The target was a cyclic nucleotide-binding domain-containing protein from Cyanobacteriota, and the site combined several of its strands with the adjoining loops.

Target sequence, possibly a single domain: MNALDTMRALASKGEVLQIPAGQLIFSSGETGDCMFGVLEGSVELSWNEETGHEIIQAGDVFGAGALVTPEHRRYGNAKAISDCQLLMMNREKFLFAVQESPMFAIELLGSIDQRLRQLKDCTKVS

Starting nanobody (VHH): QVQLQESGGGLVQAGGSLRLSCAASGSIDSVNSMGWYRQAPGKLRELVAAITRGGITDYADSVKGRFTISRDNAKNTVYLQMNSLKAEDTAVYYCNALIKTEERYRLYWGQGTQVTVSS

The two are predicted to dock like this:
């Protein structure tokens, strides 16, 4: 079971967003109050004036940084690069999920660590 | 009930200008990103321009330098200034907005406004 599976298990019907390609989901510096899971489609995260970027595929999650950092701000920009179905989880449900299923937090840490390792590999000079 | 209402479409000569407006109304906690899409007959709906609450913008390559998106956050209104219009800009233009109501986000669409560019 991964973090998206837990988000699905806790979701109500009205928390799935249909987002067309090109839609901005959030931008750097905005206050954020939710995270997202990608049910279908792909989302591009970008930062540092688009010099860094990452593609989040269906099956993965993004946007948790605003829920866990003290200032609740988005670090980068998120844009749908295809038509997407996104699952939204607000901070209240996030805290409930961590409390009632600590494996949710472990799954998130695993996902974040894997993505961090991929970014570290991309910064290698040959 | 949240509604988006477009205005400003019409018939215009090539090289001309139009300004589209779209206002969000109803029970709204906040309006996040807003955008303009267009759909020509027989084609898929495509992004034209998008803007975040903080004013960060993105444009389709086909309209860069000719179209400008802006917003008035106090009025929950997004605008599209369209200059140097071409025949290929003919389409129905739709606004959308990611809107929070009662702790839920939803993407709302307007009903569309026709823009026709004649040669």
């Amino acid at each position: 079971m991964n973090a998206l599976d837990t988000m699905r298990a806790l979701a109500s019907k009205g928390e799935v967003l249909q987002i067309p390609a090109g839609q901005l989901i959030f931008s750097s510096g905005e206050t954020g109050d939710c995270m997202f899971g990608v049910l279908e489609g792909s989302v591009e995260l970008s930062w540092n004036e688009e010099t860094g970027h990452e593609i989040i595929q269906a099956g993965d999650v993004f946007g948790a940084g605003a829920l866990v950092t003290p200032e609740h701000r988005r670090y980068g920009n998120a844009k749908a690069i295809s038509d997407c179905q996104l699952l939204m989880m607000n901070r209240e449900k996030f805290l409930f999920a961590v409390q009632e299923s600590p494996m949710f937090a472990i799954e998130l840490l695993g996902s974040i660590d894997q993505r961090l390792r991929q970014l570290k590999d991309c910064t290698k000079v040959s | 009930q949240v509604q988006l209402q477009e205005s400003g479409g019409g018939l215009v000569q090539a090289g001309g200008s139009l300004r589209l407006s779209c206002a969000a109304s109803g029970s709204i906690d906040s309006v996040n990103s807003m955008g303009w899409y267009r759909q020509a007959p027989g084609k898929l709906r495509e992004l034209v321009a998008a803007i975040t609450r903080g004013g960060i913008t993105d444009y389709a390559d086909s309209v860069k330098g000719r179209f400008t998106i802006s917003r008035d956050n106090a009025k929950n209104t997004v605008y599209l200034q369209m200059n140097s219009l071409k025949a290929e800009d003919t389409a129905v233009y739709y606004c959308n907005a990611l809107i929070k109501t009662e702790e839920r986000y939803r993407l709302y669409w307007g009903q569309g406004t026709q823009v026709t560019v004649s040669s």

All structures were predictions, and effects on binding were computed from them rather than measured. Residues were numbered sequentially along each chain, not by an antibody scheme.

At the outset, the binder's framework residues Tyr37, Leu47 and Trp109 met the target loop from Pro20 to Gln23. Its Ser33 in CDR1 hydrogen-bonded to target Gln23 and the Leu24 backbone, while CDR2 covered target Leu24 and Ser27. In CDR3, Lys100 and Tyr105 both engaged target Asp33.

The first design, R104L+L107V, appeared beneficial to predicted binding. In CDR3, Arg104 had hydrogen-bonded to target Ser12 and rested against Gly14; leucine gave up the bond and lay against Gly14 and Glu15. The shorter Val107 kept target Pro20 but no longer reached Ile19, and binder Leu98 gained contact with target Ile25. Smaller side chains may have let the loop settle differently, although neither substitution could be credited alone. This design became the incumbent, the best so far and the basis for further substitutions.

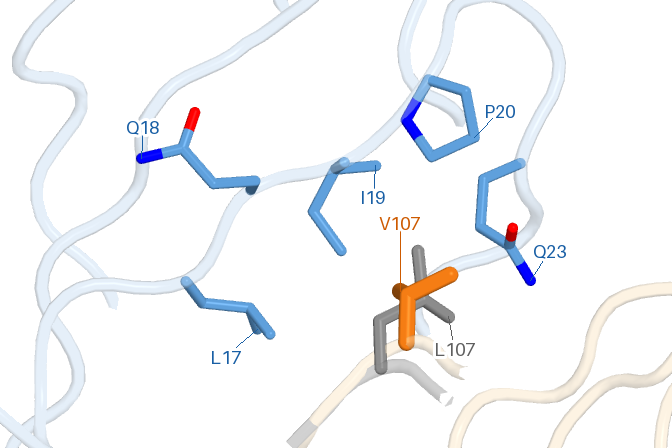
L107V beside target Leu17, Ile19 and Pro20, with the old side chain in gray, the new one in orange and target residues in blue. The close-ups each come from a single predicted structure, whose polar contacts are dashed; some don't hold up in repeat predictions, and the text doesn't count them.

I56L was predicted to be favorable. Isoleucine at this CDR2 position had touched only target Ser27, whereas leucine also reached Asn77. Moving the branch point one carbon outward probably fitted the same hydrophobic bulk to more of the surface. The substitution was carried forward.

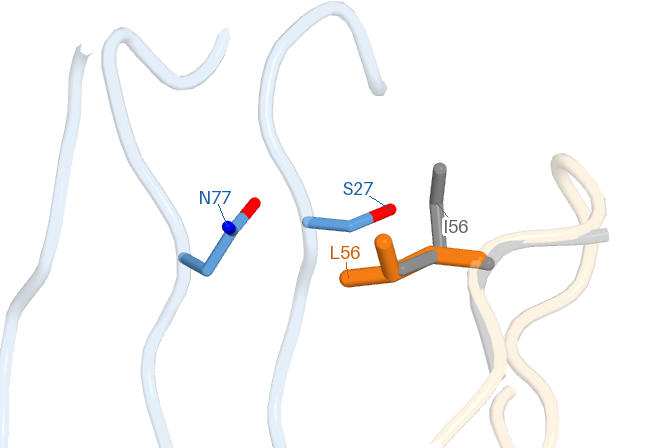
I56L with target Ser27 and Asn77.

Y105E made for a far worse binder in the prediction and was discarded. In CDR3, Tyr105 had hydrogen-bonded to target Asp33 and packed against Asp33, Cys34 and Met88. Glutamate retained only Met88, and binder Leu98 and Leu104 lost target Leu17 and Glu15, respectively. Removing the phenol ring was the likely cost, perhaps compounded by a negative charge near the aspartate.

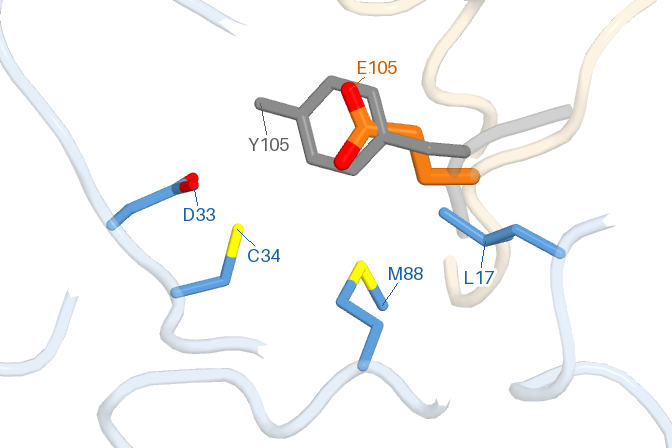
Y105E among target Leu17, Asp33, Cys34 and Met88.

When L98F+Y105H was modeled, it appeared to impair binding, and the incumbent stood. In CDR3, Phe98 added target Ile19 to the Leu17 and Ile25 contacts that leucine had made. His105, however, held only target Met88, losing Asp33 and Cys34, and binder Leu104 again left target Glu15. The extra hydrophobic contact apparently could not replace what tyrosine had supplied.

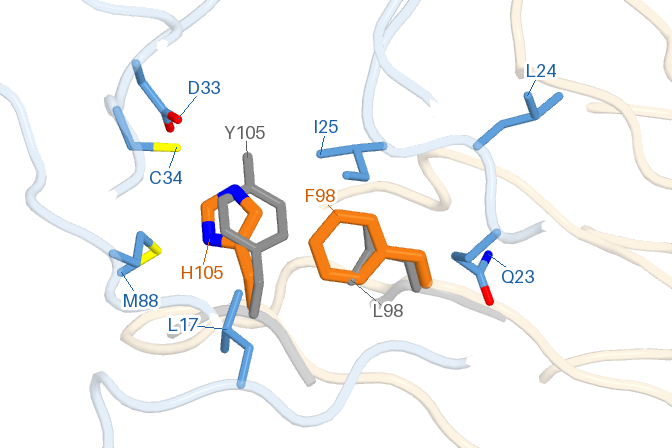
L98F+Y105H with target Leu17, Ile25, Asp33, Cys34 and Met88.

With Y105H alone, predicted binding deteriorated sharply against the incumbent. Histidine touched target Leu17 and Met88 but not Asp33 or Cys34, and the binder's Leu98 and Leu104 lost the same contacts as with glutamate. A ring alone thus seemed insufficient without tyrosine's reach and hydroxyl. The milder loss in the preceding design suggested that Phe98 had partly compensated.

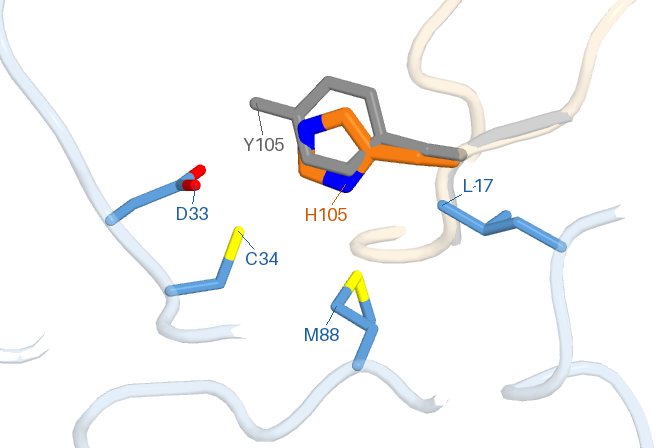
Y105H beside target Leu17, Asp33, Cys34 and Met88.

M34Y+D58N appeared to benefit computed binding. In CDR2, Asn58 exchanged the aspartate's salt bridge with target Lys79 for a hydrogen bond to the Gly22 backbone and packing against Leu24; an amide can donate a hydrogen bond where a carboxylate cannot. In CDR1, Met34 had made no stable contact, and tyrosine only grazed target Gln23.

Elsewhere, binder Asn32 and Tyr37 gained bonds to the target backbone at Ile25 and Pro20, and binder Arg45 formed a salt bridge with target Asp83. Binder Ser33 lost its bond to target Gln23 and its packing against Leu24, and binder Leu104 left target Gly14. The added backbone bonds may have outweighed these losses, but the two substitutions were not separated. Both entered the incumbent.

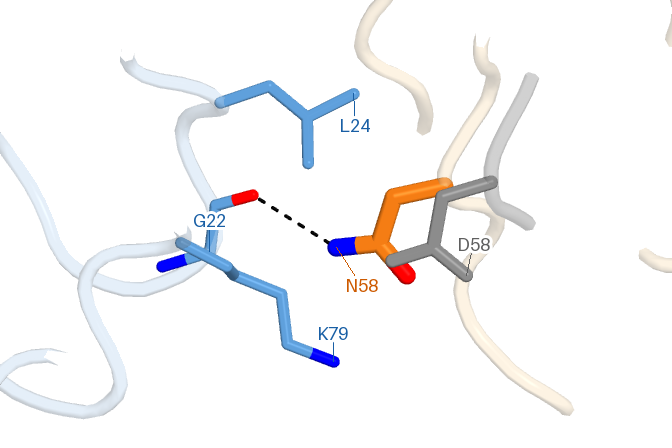
D58N with target Gly22, Leu24 and Lys79.

E103L had no appreciable predicted effect and was not kept. Glutamate at this CDR3 position had only brushed target Met88 and Asn90, and leucine did likewise while also skimming Glu92. The position was probably too peripheral for the loss of charge to matter.

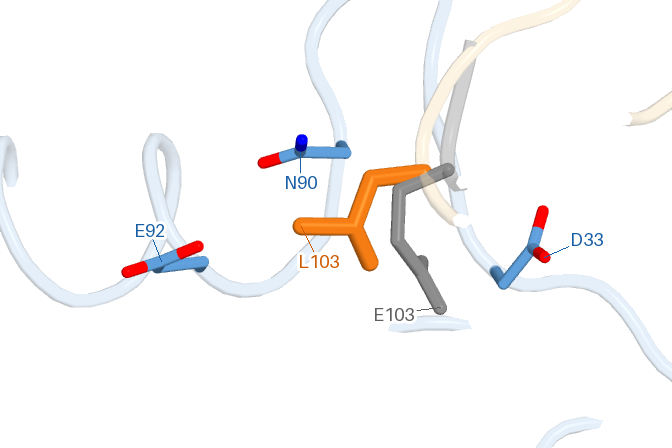
E103L near target Asp33, Asn90 and Glu92.

S33Y+G35Q gave a much poorer predicted binder. In CDR1, Ser33 had bonded to the target's Leu24 backbone, and Gly35 had lain just within reach of target Gln23. The variant could not be placed reliably, so its contacts were unknown. Crowding by two larger side chains was plausible, and the incumbent remained.

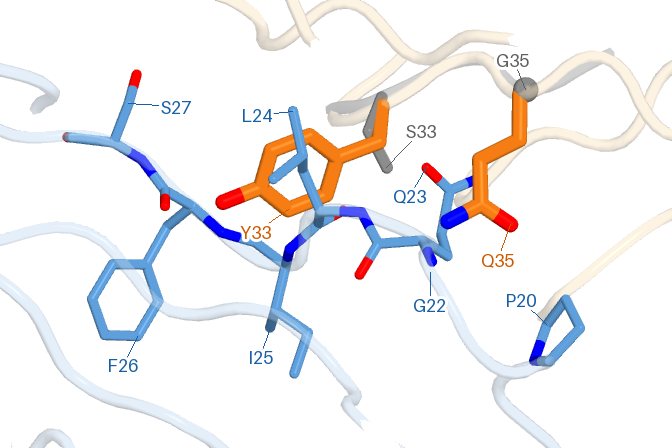
S33Y+G35Q laid onto the incumbent's pose, with target Pro20 and Gly22 through Ser27.

Modeling L56G+N58D indicated severely impaired binding, and neither substitution was retained. Leu56 had covered target Leu24, Ser27 and Asn77, whereas glycine scarcely met the first two. Asp58 kept target Leu24 and recovered the Lys79 salt bridge but lost the Gly22 bond. Binder Ala50, Asn96 and Val107 also lost packing against target Gln23, Pro20 and Leu17, respectively. The restored charge pair seemingly could not offset a looser interface.

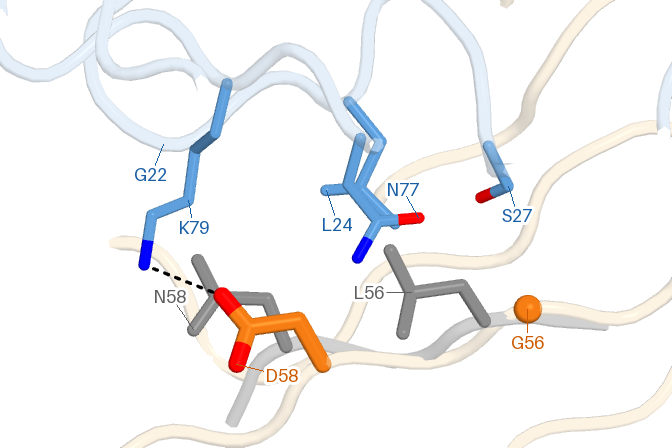
L56G+N58D with target Gly22, Leu24, Ser27, Asn77 and Lys79.

With G54A+L104P, predicted binding held steady, and the incumbent stayed. In CDR2, Ala54 preserved glycine's backbone bond to target Glu30 and added packing there, while the backbone of binder Arg53 also bonded to Glu30. In CDR3, Pro104 lay against target Met88 in place of leucine's contact with Glu15. These changes brought no evident net gain.

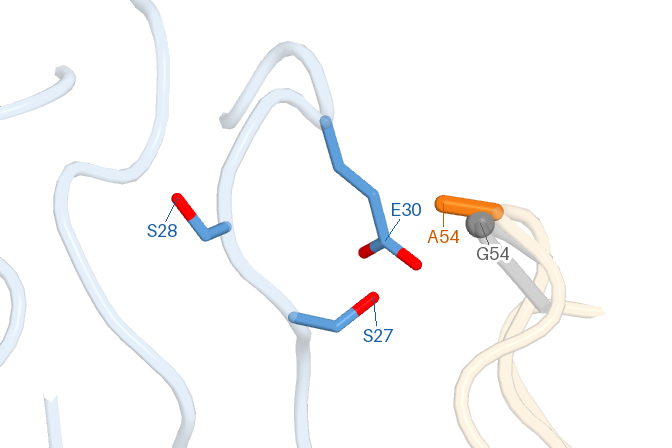
G54A beside target Ser27, Ser28 and Glu30.

T52F appeared highly detrimental to predicted binding. In CDR2, Thr52 had nestled against target Leu24, Phe26 and Ser27 while hydrogen-bonding to Ser27 and Glu30. Phenylalanine touched more of this loop but made neither bond. Despite some gains elsewhere, binder Tyr37 lost its bond to target Pro20, and binder Ala50 and Asn96 lost packing. A bulky ring was presumably a poor exchange for a well-placed hydroxyl, and threonine was kept.

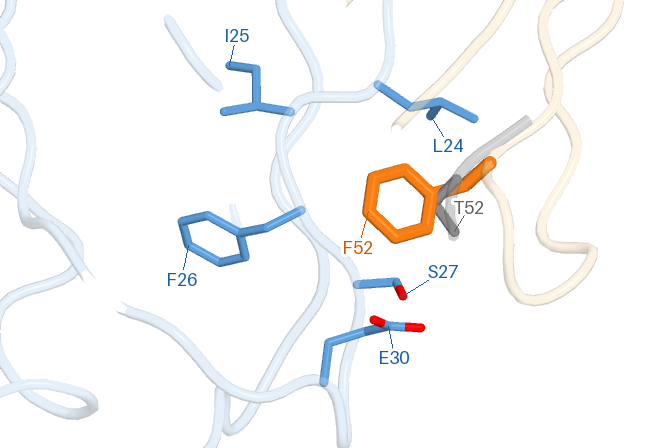
T52F against target Leu24 through Ser27 and Glu30.

R106Q was computed to be neutral and was set aside. Both side chains made only glancing contact with target Leu17, suggesting that the charge at this CDR3 position contributed little.

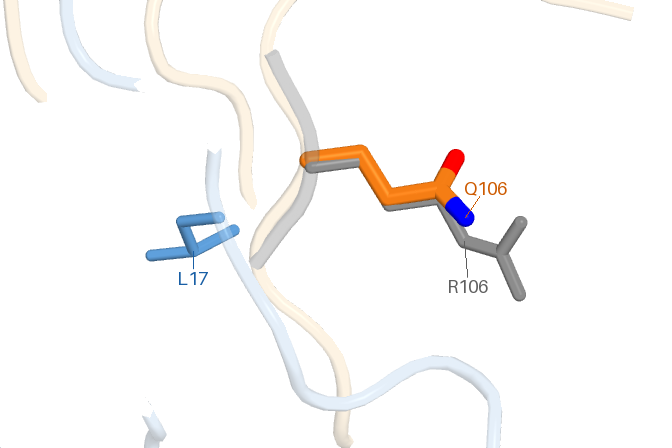
R106Q near target Leu17.

G54S made for an essentially unchanged binder in the model. Serine kept the backbone bond to target Glu30, packed against it, and added hydrogen bonds to Ser27 and Glu30; the binder's Arg53 backbone also engaged Glu30. The added contacts did not explain the flat result, though such bonds may merely replace those made with water. Glycine remained.

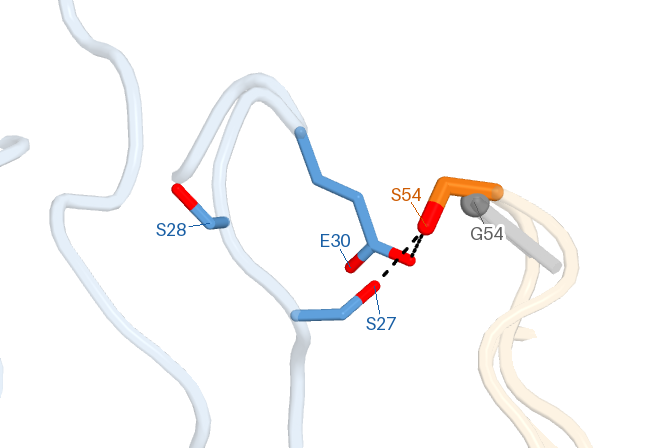
G54S with target Ser27, Ser28 and Glu30.

When modeled, S33K appeared to weaken binding drastically and was rejected. No dependable pose emerged once lysine replaced the serine that had bonded to the target's Leu24 backbone. A change at this position alone was therefore enough, probably because a long, charged side chain could not fit so near the target's main chain.

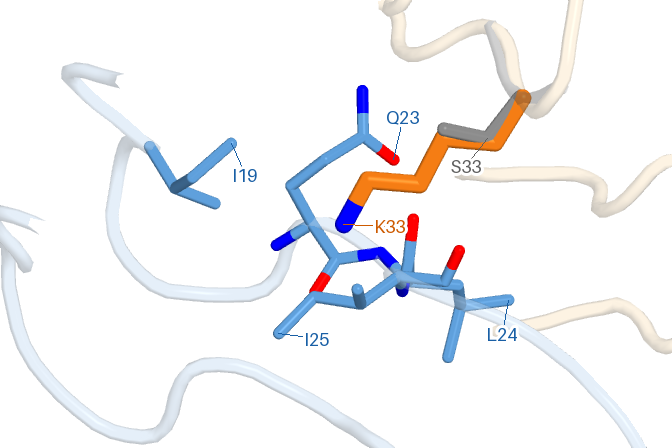
S33K laid onto the incumbent's pose, with target Ile19, Gln23, Leu24 and Ile25.

With G54A alone, predicted binding stayed level with the incumbent, which was retained. The added packing against target Glu30 and the bond from binder Arg53 recurred, while binder Arg45 lost its salt bridge to target Asp83. The position seemed to tolerate small residues, and the comparison implied that L104P had also mattered little.

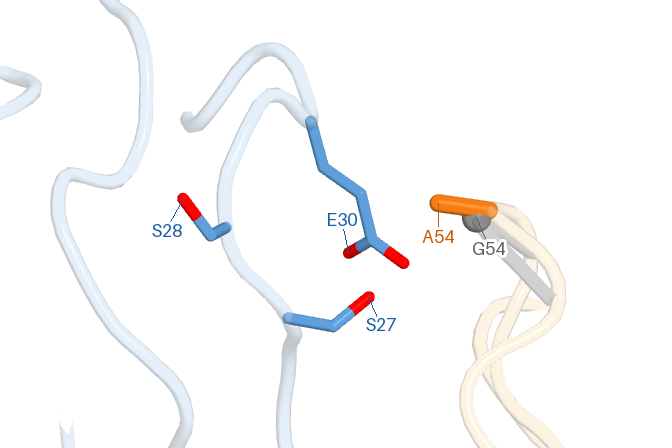
G54A near target Ser27, Ser28 and Glu30.

I51P+T52S appeared very damaging to computed binding and was dropped. In CDR2, Ile51 had only skimmed target Leu24, and proline was similarly marginal at Gly22 and Leu24. Ser52, despite its hydroxyl, lost threonine's bonds and packing, merely brushing target Leu24 and Lys79. Binder Arg53 formed a salt bridge with target Glu50, while binder Tyr37, Leu47 and Ala50 each lost a contact, suggesting a shifted pose. Proline may have distorted the backbone, but the missing threonine methyl could also have contributed.

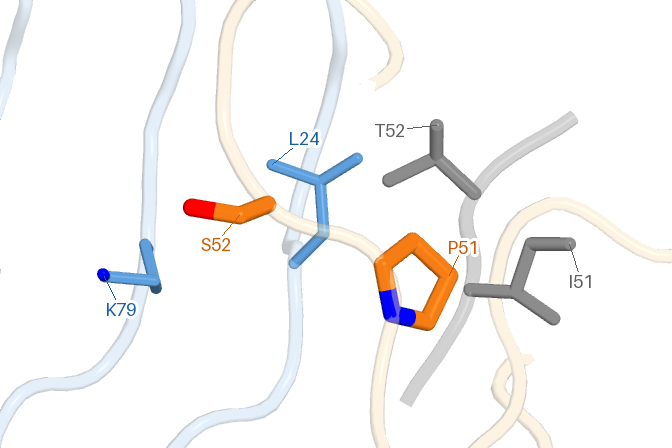
I51P+T52S with target Leu24 and Lys79, the old binder laid onto the new pose.

L56V had little predicted effect and was not adopted. Valine kept target Ser27 but lost Leu24 and Asn77. Since isoleucine had made the same lone contact and fared worse than leucine in an earlier design, reaching Asn77 could not fully explain the preferences here.

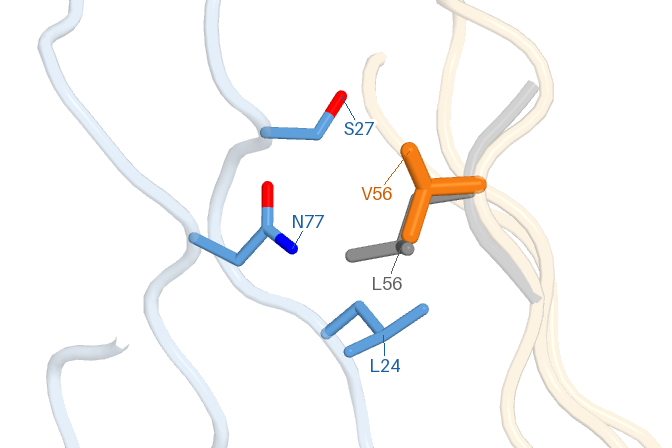
L56V with target Leu24, Ser27 and Asn77.

S33M+I51Y yielded a far weaker predicted binder, with no trustworthy pose. It replaced both the serine bonded to the target's Leu24 backbone and an isoleucine that had hardly touched that residue. The result again fitted a lack of room at binder position 33, although Tyr51 may have added its own disruption.

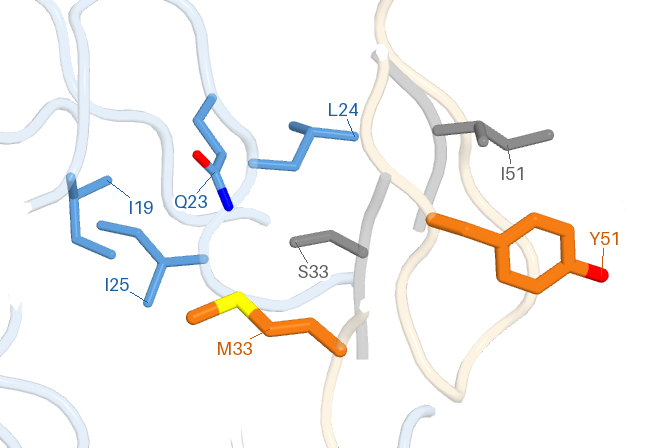
S33M+I51Y laid onto the incumbent's pose, with target Ile19, Gln23, Leu24 and Ile25.

The best design overall therefore carried M34Y+I56L+D58N+R104L+L107V. Its interface was modeled with confidence, and it was predicted to bind far better than the starting nanobody.

Final sequence: QVQLQESGGGLVQAGGSLRLSCAASGSIDSVNSYGWYRQAPGKLRELVAAITRGGLTNYADSVKGRFTISRDNAKNTVYLQMNSLKAEDTAVYYCNALIKTEELYRVYWGQGTQVTVSS

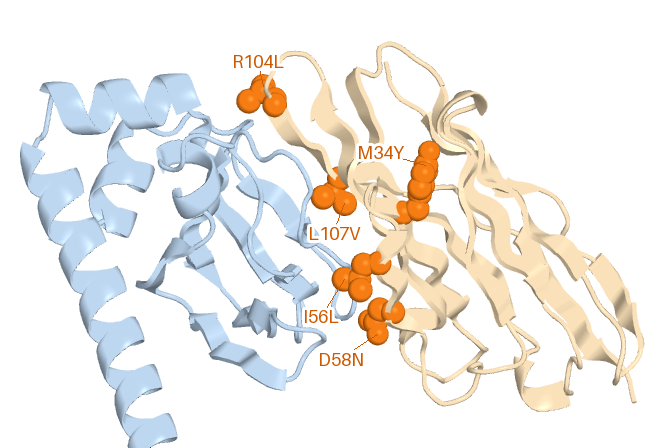
The final complex, with the target in pale blue, the binder in pale orange and side chains differing from the start as orange spheres.

Taken together, the predictions favored a binder that followed the target loop from Pro20 to Thr31 closely, bonding to its backbone through the binder's Asn32, Ser33, Tyr37, Arg53 and Asn58. The clearest preferences in the binder were a small serine at 33, threonine at 52 to bond with target Ser27 and Glu30, and tyrosine at 105 to span target Asp33, Cys34 and Met88. Leucine or valine suited position 56, while Tyr34 with Asn58, and Leu104 with Val107, were supported as pairs. Salt bridges from binder Arg45 and Lys100 to target Asp83 and Asp33 were present but not tested by substitution. The changes tried at binder positions 54, 103 and 106 offered little. The predictions disfavored bulk at 33 or 52, loss of Tyr105, and the combinations that placed proline at 51 or glycine at 56.